# Side-chain changes at a nanobody interface with a thioredoxin-like protein

The target was a thioredoxin-like fold domain-containing protein from Rhodobacterales.

Target sequence: MTRHIFPALMLWAMTAVATPALADPRLVMVEQPGCVYCARWDAEIAPIYPKTAEGRFAPLLRADLRADPPDGIIYDRPVSFTPTFVLIDDGHELARIEGYPGDNFFWSLLEQMLRDHTGFEPAPS

Starting nanobody, numbered sequentially like the target: QVQLQESGGGLVQAGGSLTLSCAVSGLISSTMILGWFRQAPGKEREFVAAIFVSYGRTYYTDSVKGRFTISRDNAKNTVFLQMNSLKPEDTAVYYCAAVSRSRGISNDIEEMFEYWGQGTQVTVSS

A model of the two together, with the target as the first chain:
């Protein structure tokens, strides 16, 4: 007399621990309708931003000044100036750039902010 | 408090060279941005050049690119503006200026700079 015993296998099939991926840094651009300097940033920077080392490291996320922060994002203090660029890591603000003083300054301000607050390394020229 | 003192202005012939210096004293931070502005008679003050203390990035207005060089002597807390191939339109009062990153930032480059020197006159004769 033989009994069929099914092997209780695959207890280790659940050993794939889903380690929560740390959120990549994001650059949140807080904007509003009629913002002249937001429009200048859109004309001068936005077309090239995703093609840069900075833009790949901290992809752009847009937010409205008058809306709540995007889901999962917490500013350290209210945003009251547009454009404002908030560096976010793991949903929390690391630093911000308040204003757009022109393309020459923006890239240097952004690089300084990224290097000061993250592991960002600028690409070799 | 940061204090800025320009020197090195003067009269120079077109095509000549001149070096401006700015002595920076007081509390100096690695996040500071140092710059030069100029104001010609009857015109608005305009940005000329800037240097970021922390990483040494430099920026120039288009009309001076290739002719002017901003630099800094870290040991002496001195900022320089080397002006080559000078033109009569470079005639202006030149101001040294500084920004600390601890302040809010404006959409106007000039408004970003919170500390100013008294200015030094540069006159380029033809």
């Amino acid at each position: 007399m033989t009994r069929h015993i099914f092997p209780a296998l695959m207890l280790w099939a659940m050993t794939a621990v889903a380690t929560p991926a740390l959120a990549d840094p994001r650059l949140v651009m807080v904007e509003q309708p009629g913002c002249v300097y937001c429009a200048r940033w859109d004309a001068e920077i936005a077309p090239i931003y995703p093609k840069t080392a900075e833009g790949r490291f901290a992809p752009l996320l847009r937010a409205d000044l008058r809306a709540d922060p995007p889901d999962g994002i917490i500013y350290d203090r209210p945003v009251s100036f547009t454009p404002t660029f908030v560096l976010i890591d793991d949903g929390h603000e690391l630093a911000r750039i308040e204003g757009y003083p022109g393309d020459n300054f923006f890239w240097s301000l952004l690089e300084q902010m990224l290097r000061d607050h993250t592991g960002f390394e600028p690409a070799p020229s | 408090q940061v204090q800025l003192q320009e020197s090195g202005g003067g009269l120079v012939q077109a095509g000549g060279s001149l070096t401006l210096s700015c002595a920076v004293s007081g509390l100096i931070s690695s996040t500071m941005i140092l710059g030069w502005f100029r104001q010609a008679p009857g015109k608005e003050r305009e940005f000329v050049a800037a240097i970021f203390v922390s990483y040494g990035r430099t920026y120039y207005t288009d009309s001076v690119k290739g002719r002017f060089t901003i630099s800094r002597d870290n040991a002496k807390n001195t900022v320089f503006l080397q002006m080559n191939s000078l033109k009569p339109e470079d005639t202006a009062v030149y101001y040294c200026a500084a920004v600390s990153r601890s302040r809010g930032i404006s959409n106007d480059i000039e408004e970003m700079f919170e500390y100013w020197g008294q200015g030094t006159q540069v006159t380029v004769s033809s």

All structures and binding effects described here were computed, not observed.

## CDR3 and its target neighbours

The first mutation, M112V, changed a CDR3 methionine that lay against target Pro101 and Phe105. What followed was a severe impairment of predicted binding. The variant could not be placed reliably on the target, and the starting design was retained. Valine, short and branched, probably could not reach across both rings.

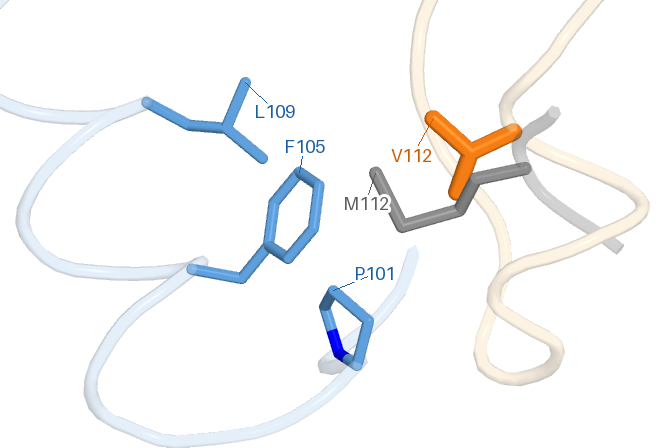
M112V beside target Pro101, Phe105 and Leu109, with the old side chain gray, the new one orange and the target's residues blue. These views use one predicted model apiece and draw its polar contacts as dashes; the discussion ignores those that don't recur across predictions.

I105A trimmed the binder's Ile105, which rested on Glu98 in a target strand. This improved modelled binding, and the variant became the best design so far. Alanine touched target Phe81 as well as Glu98, and the neighbouring binder Ser106 gained a backbone-to-backbone hydrogen bond with Glu98. Removing bulk may have let CDR3 approach the strand closely enough to pair with it.

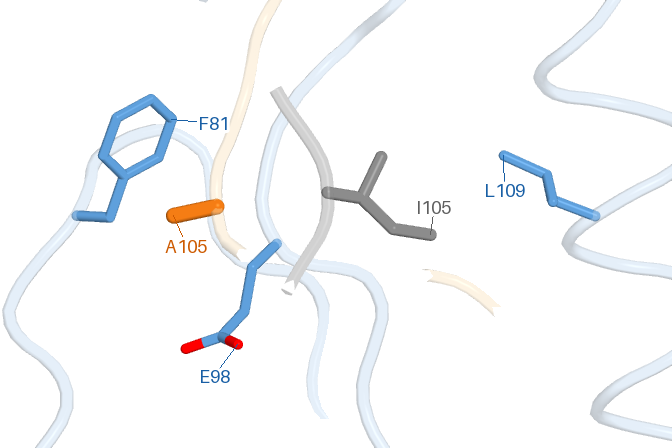
I105A with target Phe81, Glu98 and Leu109.

F113R replaced a CDR3 phenylalanine that leaned on target Phe105. Against the best design so far, the predicted outcome was a large loss. No credible binding arrangement emerged, perhaps because a flexible, charged side chain was a poor substitute for a ring in a hydrophobic cluster.

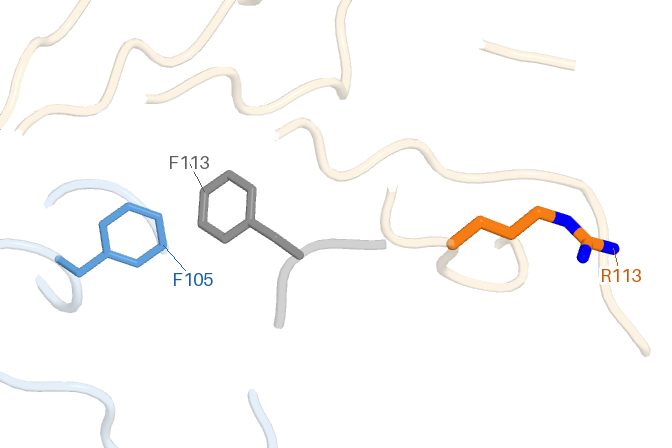
F113R, laid onto the earlier design's pose, with target Phe105.

N107L altered the binder's Asn107, which touched target Tyr37 and Phe81 and hydrogen-bonded to the backbone of target Tyr100. Computed affinity worsened sharply, and the complex had no dependable geometry. Leucine is close to asparagine in size but has no polar group, so the missing hydrogen bond was a likely cause.

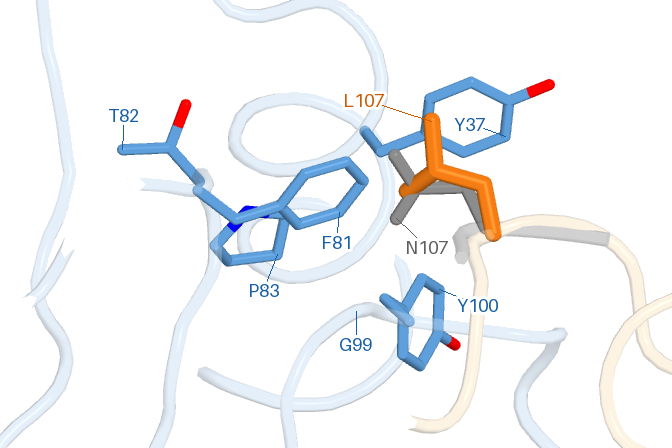
N107L, laid onto the earlier design's pose, with target Tyr37, Phe81 and Tyr100.

N107S put serine at the same site, in place of the amide that met target Tyr37, Phe81 and Tyr100. Predicted binding went down steeply, again with no reliable placement. Polarity alone was apparently insufficient: serine can form hydrogen bonds, but it may have been too short to reach the target backbone or fill the space.

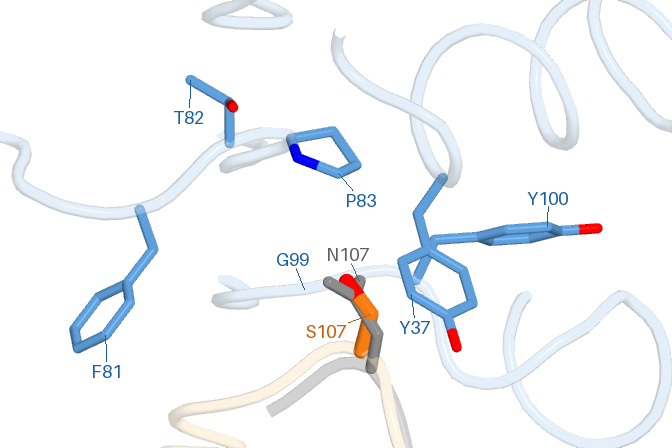
N107S with target Tyr37, Phe81 and Tyr100.

## CDR2, CDR1 and the helical face

F52Y added a hydroxyl to the binder's Phe52, a CDR2 residue that lay across target Phe105, Ser108, Leu109 and Gln112. The variant was expected to bind far more loosely, and its position on the target was uncertain. The ring seemed to occupy a snug site with no room, or no hydrogen-bonding partner, for an extra polar group.

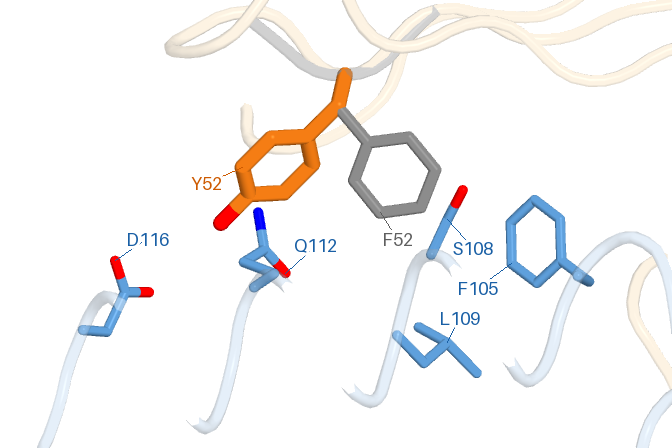
F52Y, laid onto the earlier design's pose, with target Phe105, Ser108, Leu109 and Gln112.

The binder was next changed by Y59W, at a CDR2 tyrosine that touched target Asn104. There was essentially no net effect on predicted binding, and the tyrosine was kept. Tryptophan reached target Asn104, Phe105 and Ser108, and binder Ile109 picked up target Pro101, but binder Phe52 lost contact with Phe105. The gains and the loss may have cancelled.

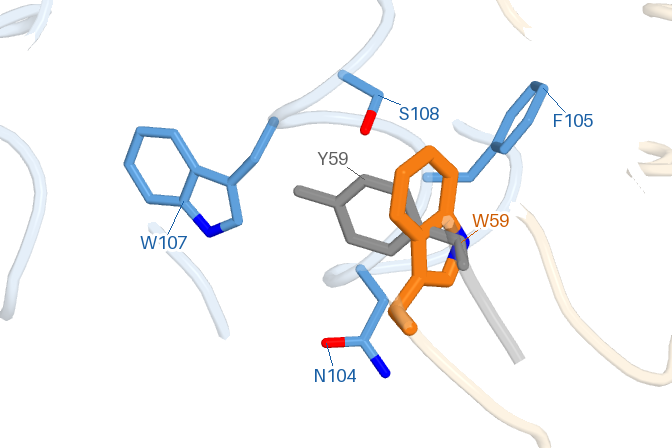
Y59W with target Asn104, Phe105 and Ser108.

In CDR1, I33L exchanged an isoleucine that abutted target Phe105 for its isomer. This greatly worsened modelled binding and left no trustworthy complex. Since size and hydrophobicity were preserved, the result suggested that the position of the branch mattered, either for meeting the target ring or for supporting the binder's own loops.

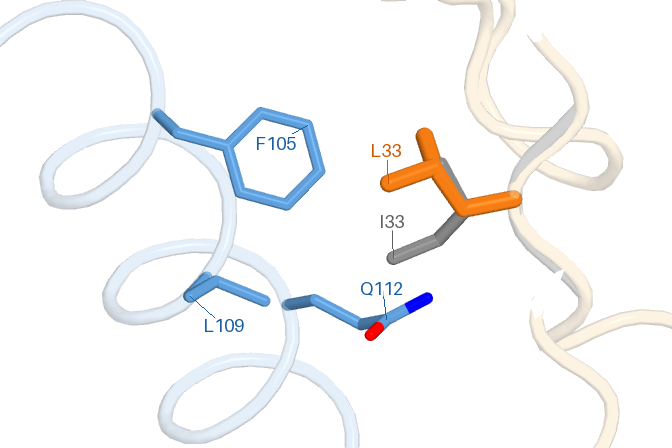
I33L, laid onto the earlier design's pose, with target Phe105, Leu109 and Gln112.

S54D introduced a negative charge at a CDR2 serine that only grazed target Gln112. The computed outcome was a loss. Aspartate brushed target Arg115 without forming a salt bridge. Such slight contacts did not explain the decline, although the acidic Glu111 and Asp116 on this face of the target may have disfavoured the charge.

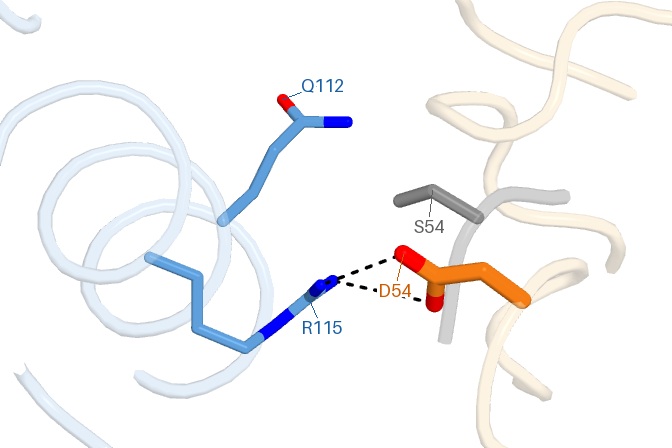
S54D with target Gln112 and Arg115.

F52W enlarged the binder ring that spanned target Phe105, Ser108, Leu109 and Gln112. Predicted affinity worsened markedly, and no convincing docked arrangement was found. Like tyrosine, tryptophan adds both bulk and a polar group, which reinforced the impression of a closely fitted site.

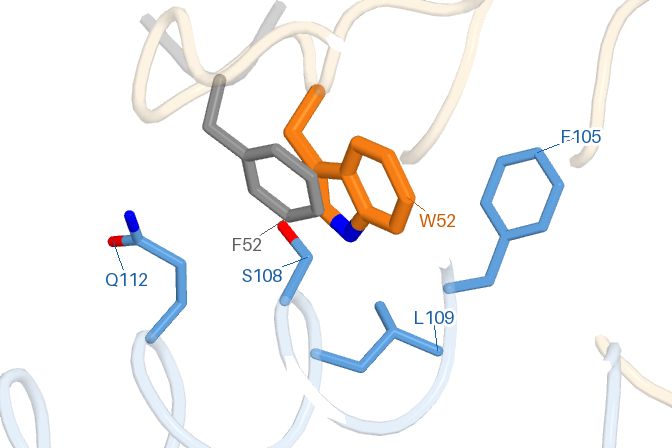
F52W with target Phe105, Ser108, Leu109 and Gln112.

Y55F removed the hydroxyl from the binder's Tyr55, which lay against target Gln112 and Arg115 and hydrogen-bonded to Asp116. Modelled binding stayed about where it was, so the mutation was not adopted. Phenylalanine kept the Gln112 and Arg115 contacts and added target Glu111, while binder Arg103 met target Leu109. The hydrogen bond thus appeared dispensable, or was offset by the new packing.

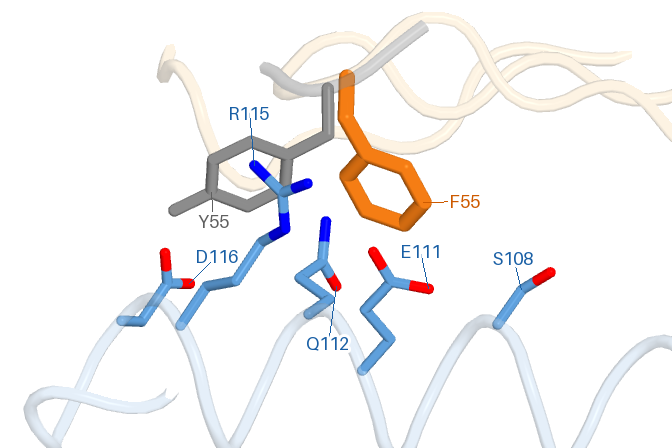
Y55F with target Glu111, Gln112, Arg115 and Asp116.

## Polar side chains in CDR3 and CDR2

N107W placed an indole where the binder's asparagine touched target Tyr37 and Phe81 and bonded to the Tyr100 backbone. The variant was predicted to bind much more loosely and could not be positioned with confidence. Tryptophan was probably too large. Together with leucine and serine, it suggested that the site required both the size and the hydrogen bonding of the amide.

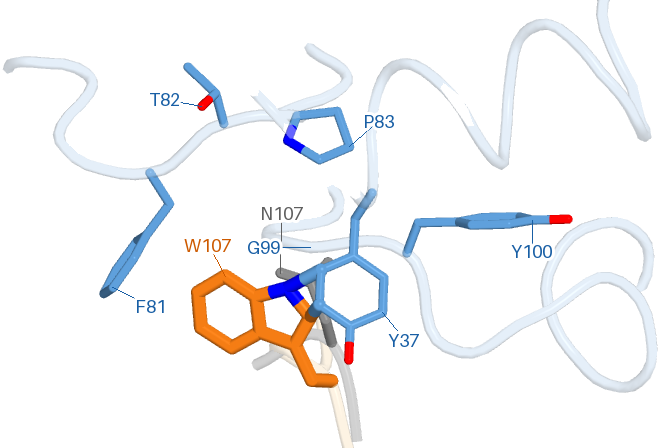
N107W with target Tyr37, Phe81 and Tyr100.

R57G removed the side chain of the binder's Arg57, which packed against target Glu111 and formed a salt bridge with it. Little net change in computed binding followed, and the best design so far stood. Glycine made no stable target contact. Binder Tyr55 traded its hydrogen bond to target Asp116 for one to the Ser108 backbone and also touched Glu111, while binder Ile109 gained target Pro101. Either these adjustments compensated or the salt bridge had contributed little.

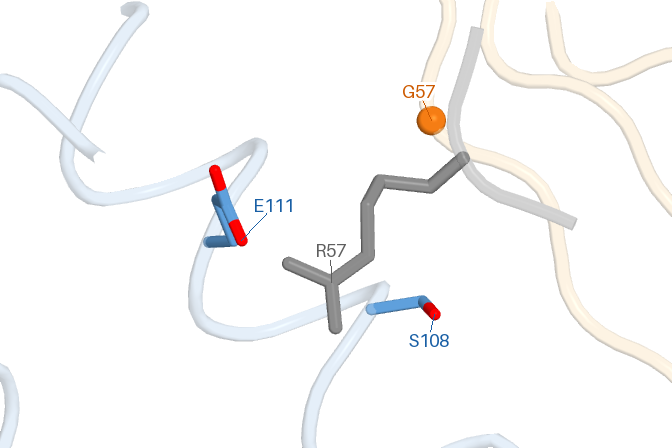
R57G with target Ser108 and Glu111.

R57N replaced the same arginine, the salt-bridge partner of target Glu111, with a short neutral amide. This improved predicted binding, and the variant, which also carried I105A, became the best design so far. Asparagine hydrogen-bonded to Glu111. Binder Phe47 and Ala50 gained contacts with target Phe105, and binder Met32 met target Gln112, although the backbone of binder Thr31 lost its hydrogen bond to that residue. A compact side chain may have allowed closer seating while preserving a polar link that glycine could not supply.

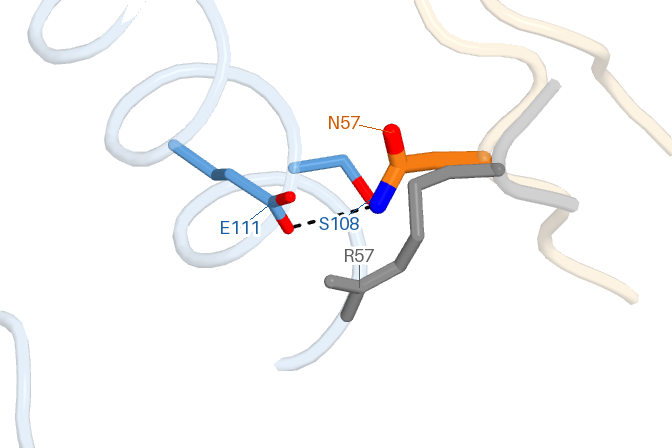
R57N with target Ser108 and Glu111.

## Around target Phe105

F52I substituted an aliphatic side chain for the binder ring, which now contacted target Phe105, Ser108 and Leu109. The predicted outcome was a heavy loss, with no well-defined complex. Hydrophobicity alone evidently did not suffice. With tyrosine and tryptophan also disfavoured, the site appeared to select the flat shape and particular size of phenylalanine.

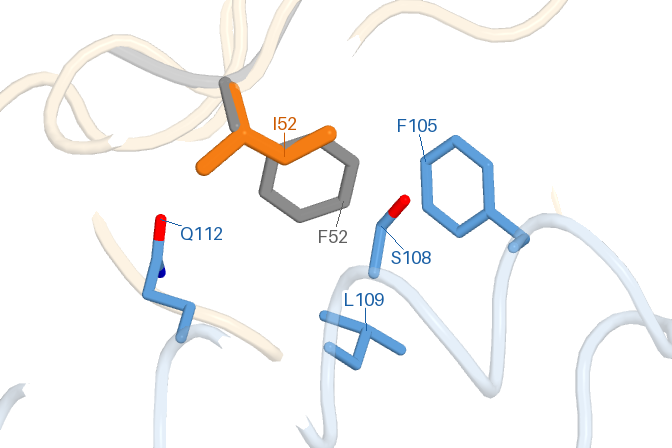
F52I, laid onto the earlier design's pose, with target Phe105, Ser108, Leu109 and Gln112.

I109M lengthened the binder's Ile109, a CDR3 residue resting on target Pro101. Modelled affinity worsened greatly. Methionine nevertheless touched both Pro101 and Phe105, and binder Arg101 gained a contact with target Gln112 as binder Met32 lost one. These contacts did not account for so large a drop; possibly the more rigid, branched isoleucine helped to hold CDR3 in shape.

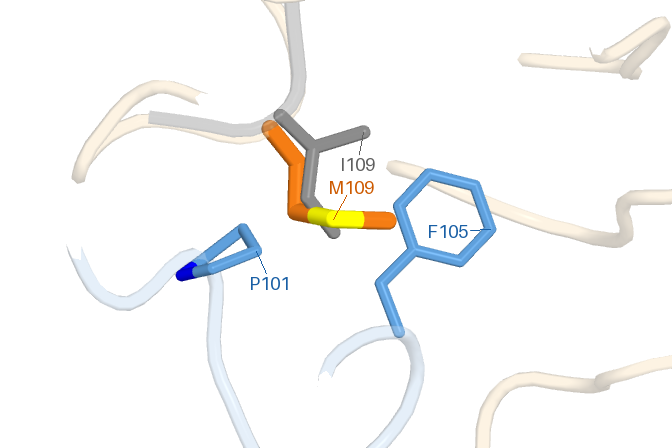
I109M with target Pro101 and Phe105.

Y59H put a smaller ring in place of the binder's Tyr59, by then in contact with target Asn104 and Phe105. Predicted binding went up, and the mutation was carried forward. Histidine kept both contacts and added a hydrogen bond to target Ser108, against which binder Asn57 now also packed. Tryptophan had earlier touched the same three residues without benefit, so a well-placed polar atom seemed more useful here than extra surface.

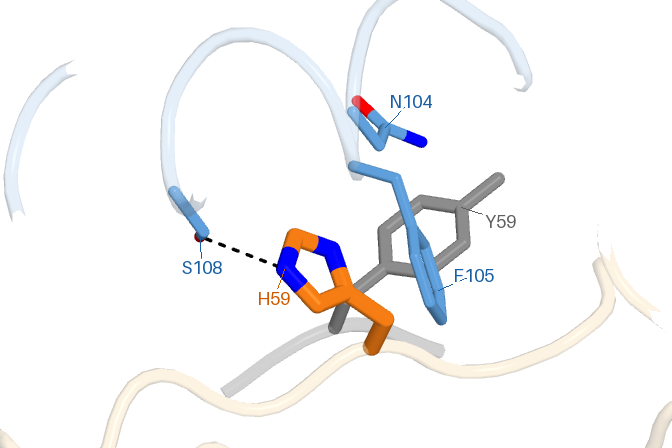
Y59H with target Asn104, Phe105 and Ser108.

## The whole interface

The best design overall combined I105A, R57N and Y59H. It was predicted to bind far better than the starting nanobody, and its interface was modelled with confidence.

Final sequence: QVQLQESGGGLVQAGGSLTLSCAVSGLISSTMILGWFRQAPGKEREFVAAIFVSYGNTHYTDSVKGRFTISRDNAKNTVFLQMNSLKPEDTAVYYCAAVSRSRGASNDIEEMFEYWGQGTQVTVSS

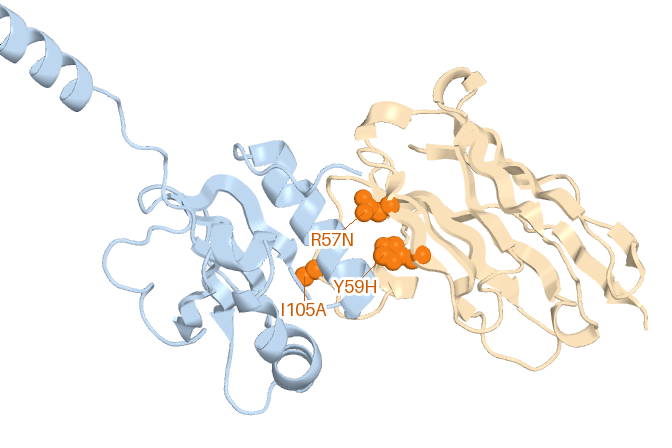
The final complex, with the target pale blue, the binder pale orange and the side chains that differ from the start as orange spheres.

The predictions favoured a closely fitted hydrophobic cluster around target Phe105, which in the final design met binder Ile33, Phe47, Ala50, Phe52, His59, Ile109 and Met112. The preferred side chains were phenylalanine at binder position 52, isoleucine at 33 and 109, and methionine at 112; even conservative replacements were strongly disfavoured. Phenylalanine was also preferred to arginine at 113, although it was not among the final contacts.

At the target's strand and loops, the models favoured asparagine at binder position 107, bonded to the Tyr100 backbone, and a small residue at 105, which appeared to let binder Ser106 pair with target Glu98. Along the helical face, they favoured compact hydrogen-bonding side chains, with asparagine at 57 for target Glu111 and histidine at 59 for target Ser108, while position 55 accepted tyrosine or phenylalanine. The changes to avoid, by these predictions, were reshaping the hydrophobic cluster, replacing binder Asn107 and placing aspartate at binder position 54.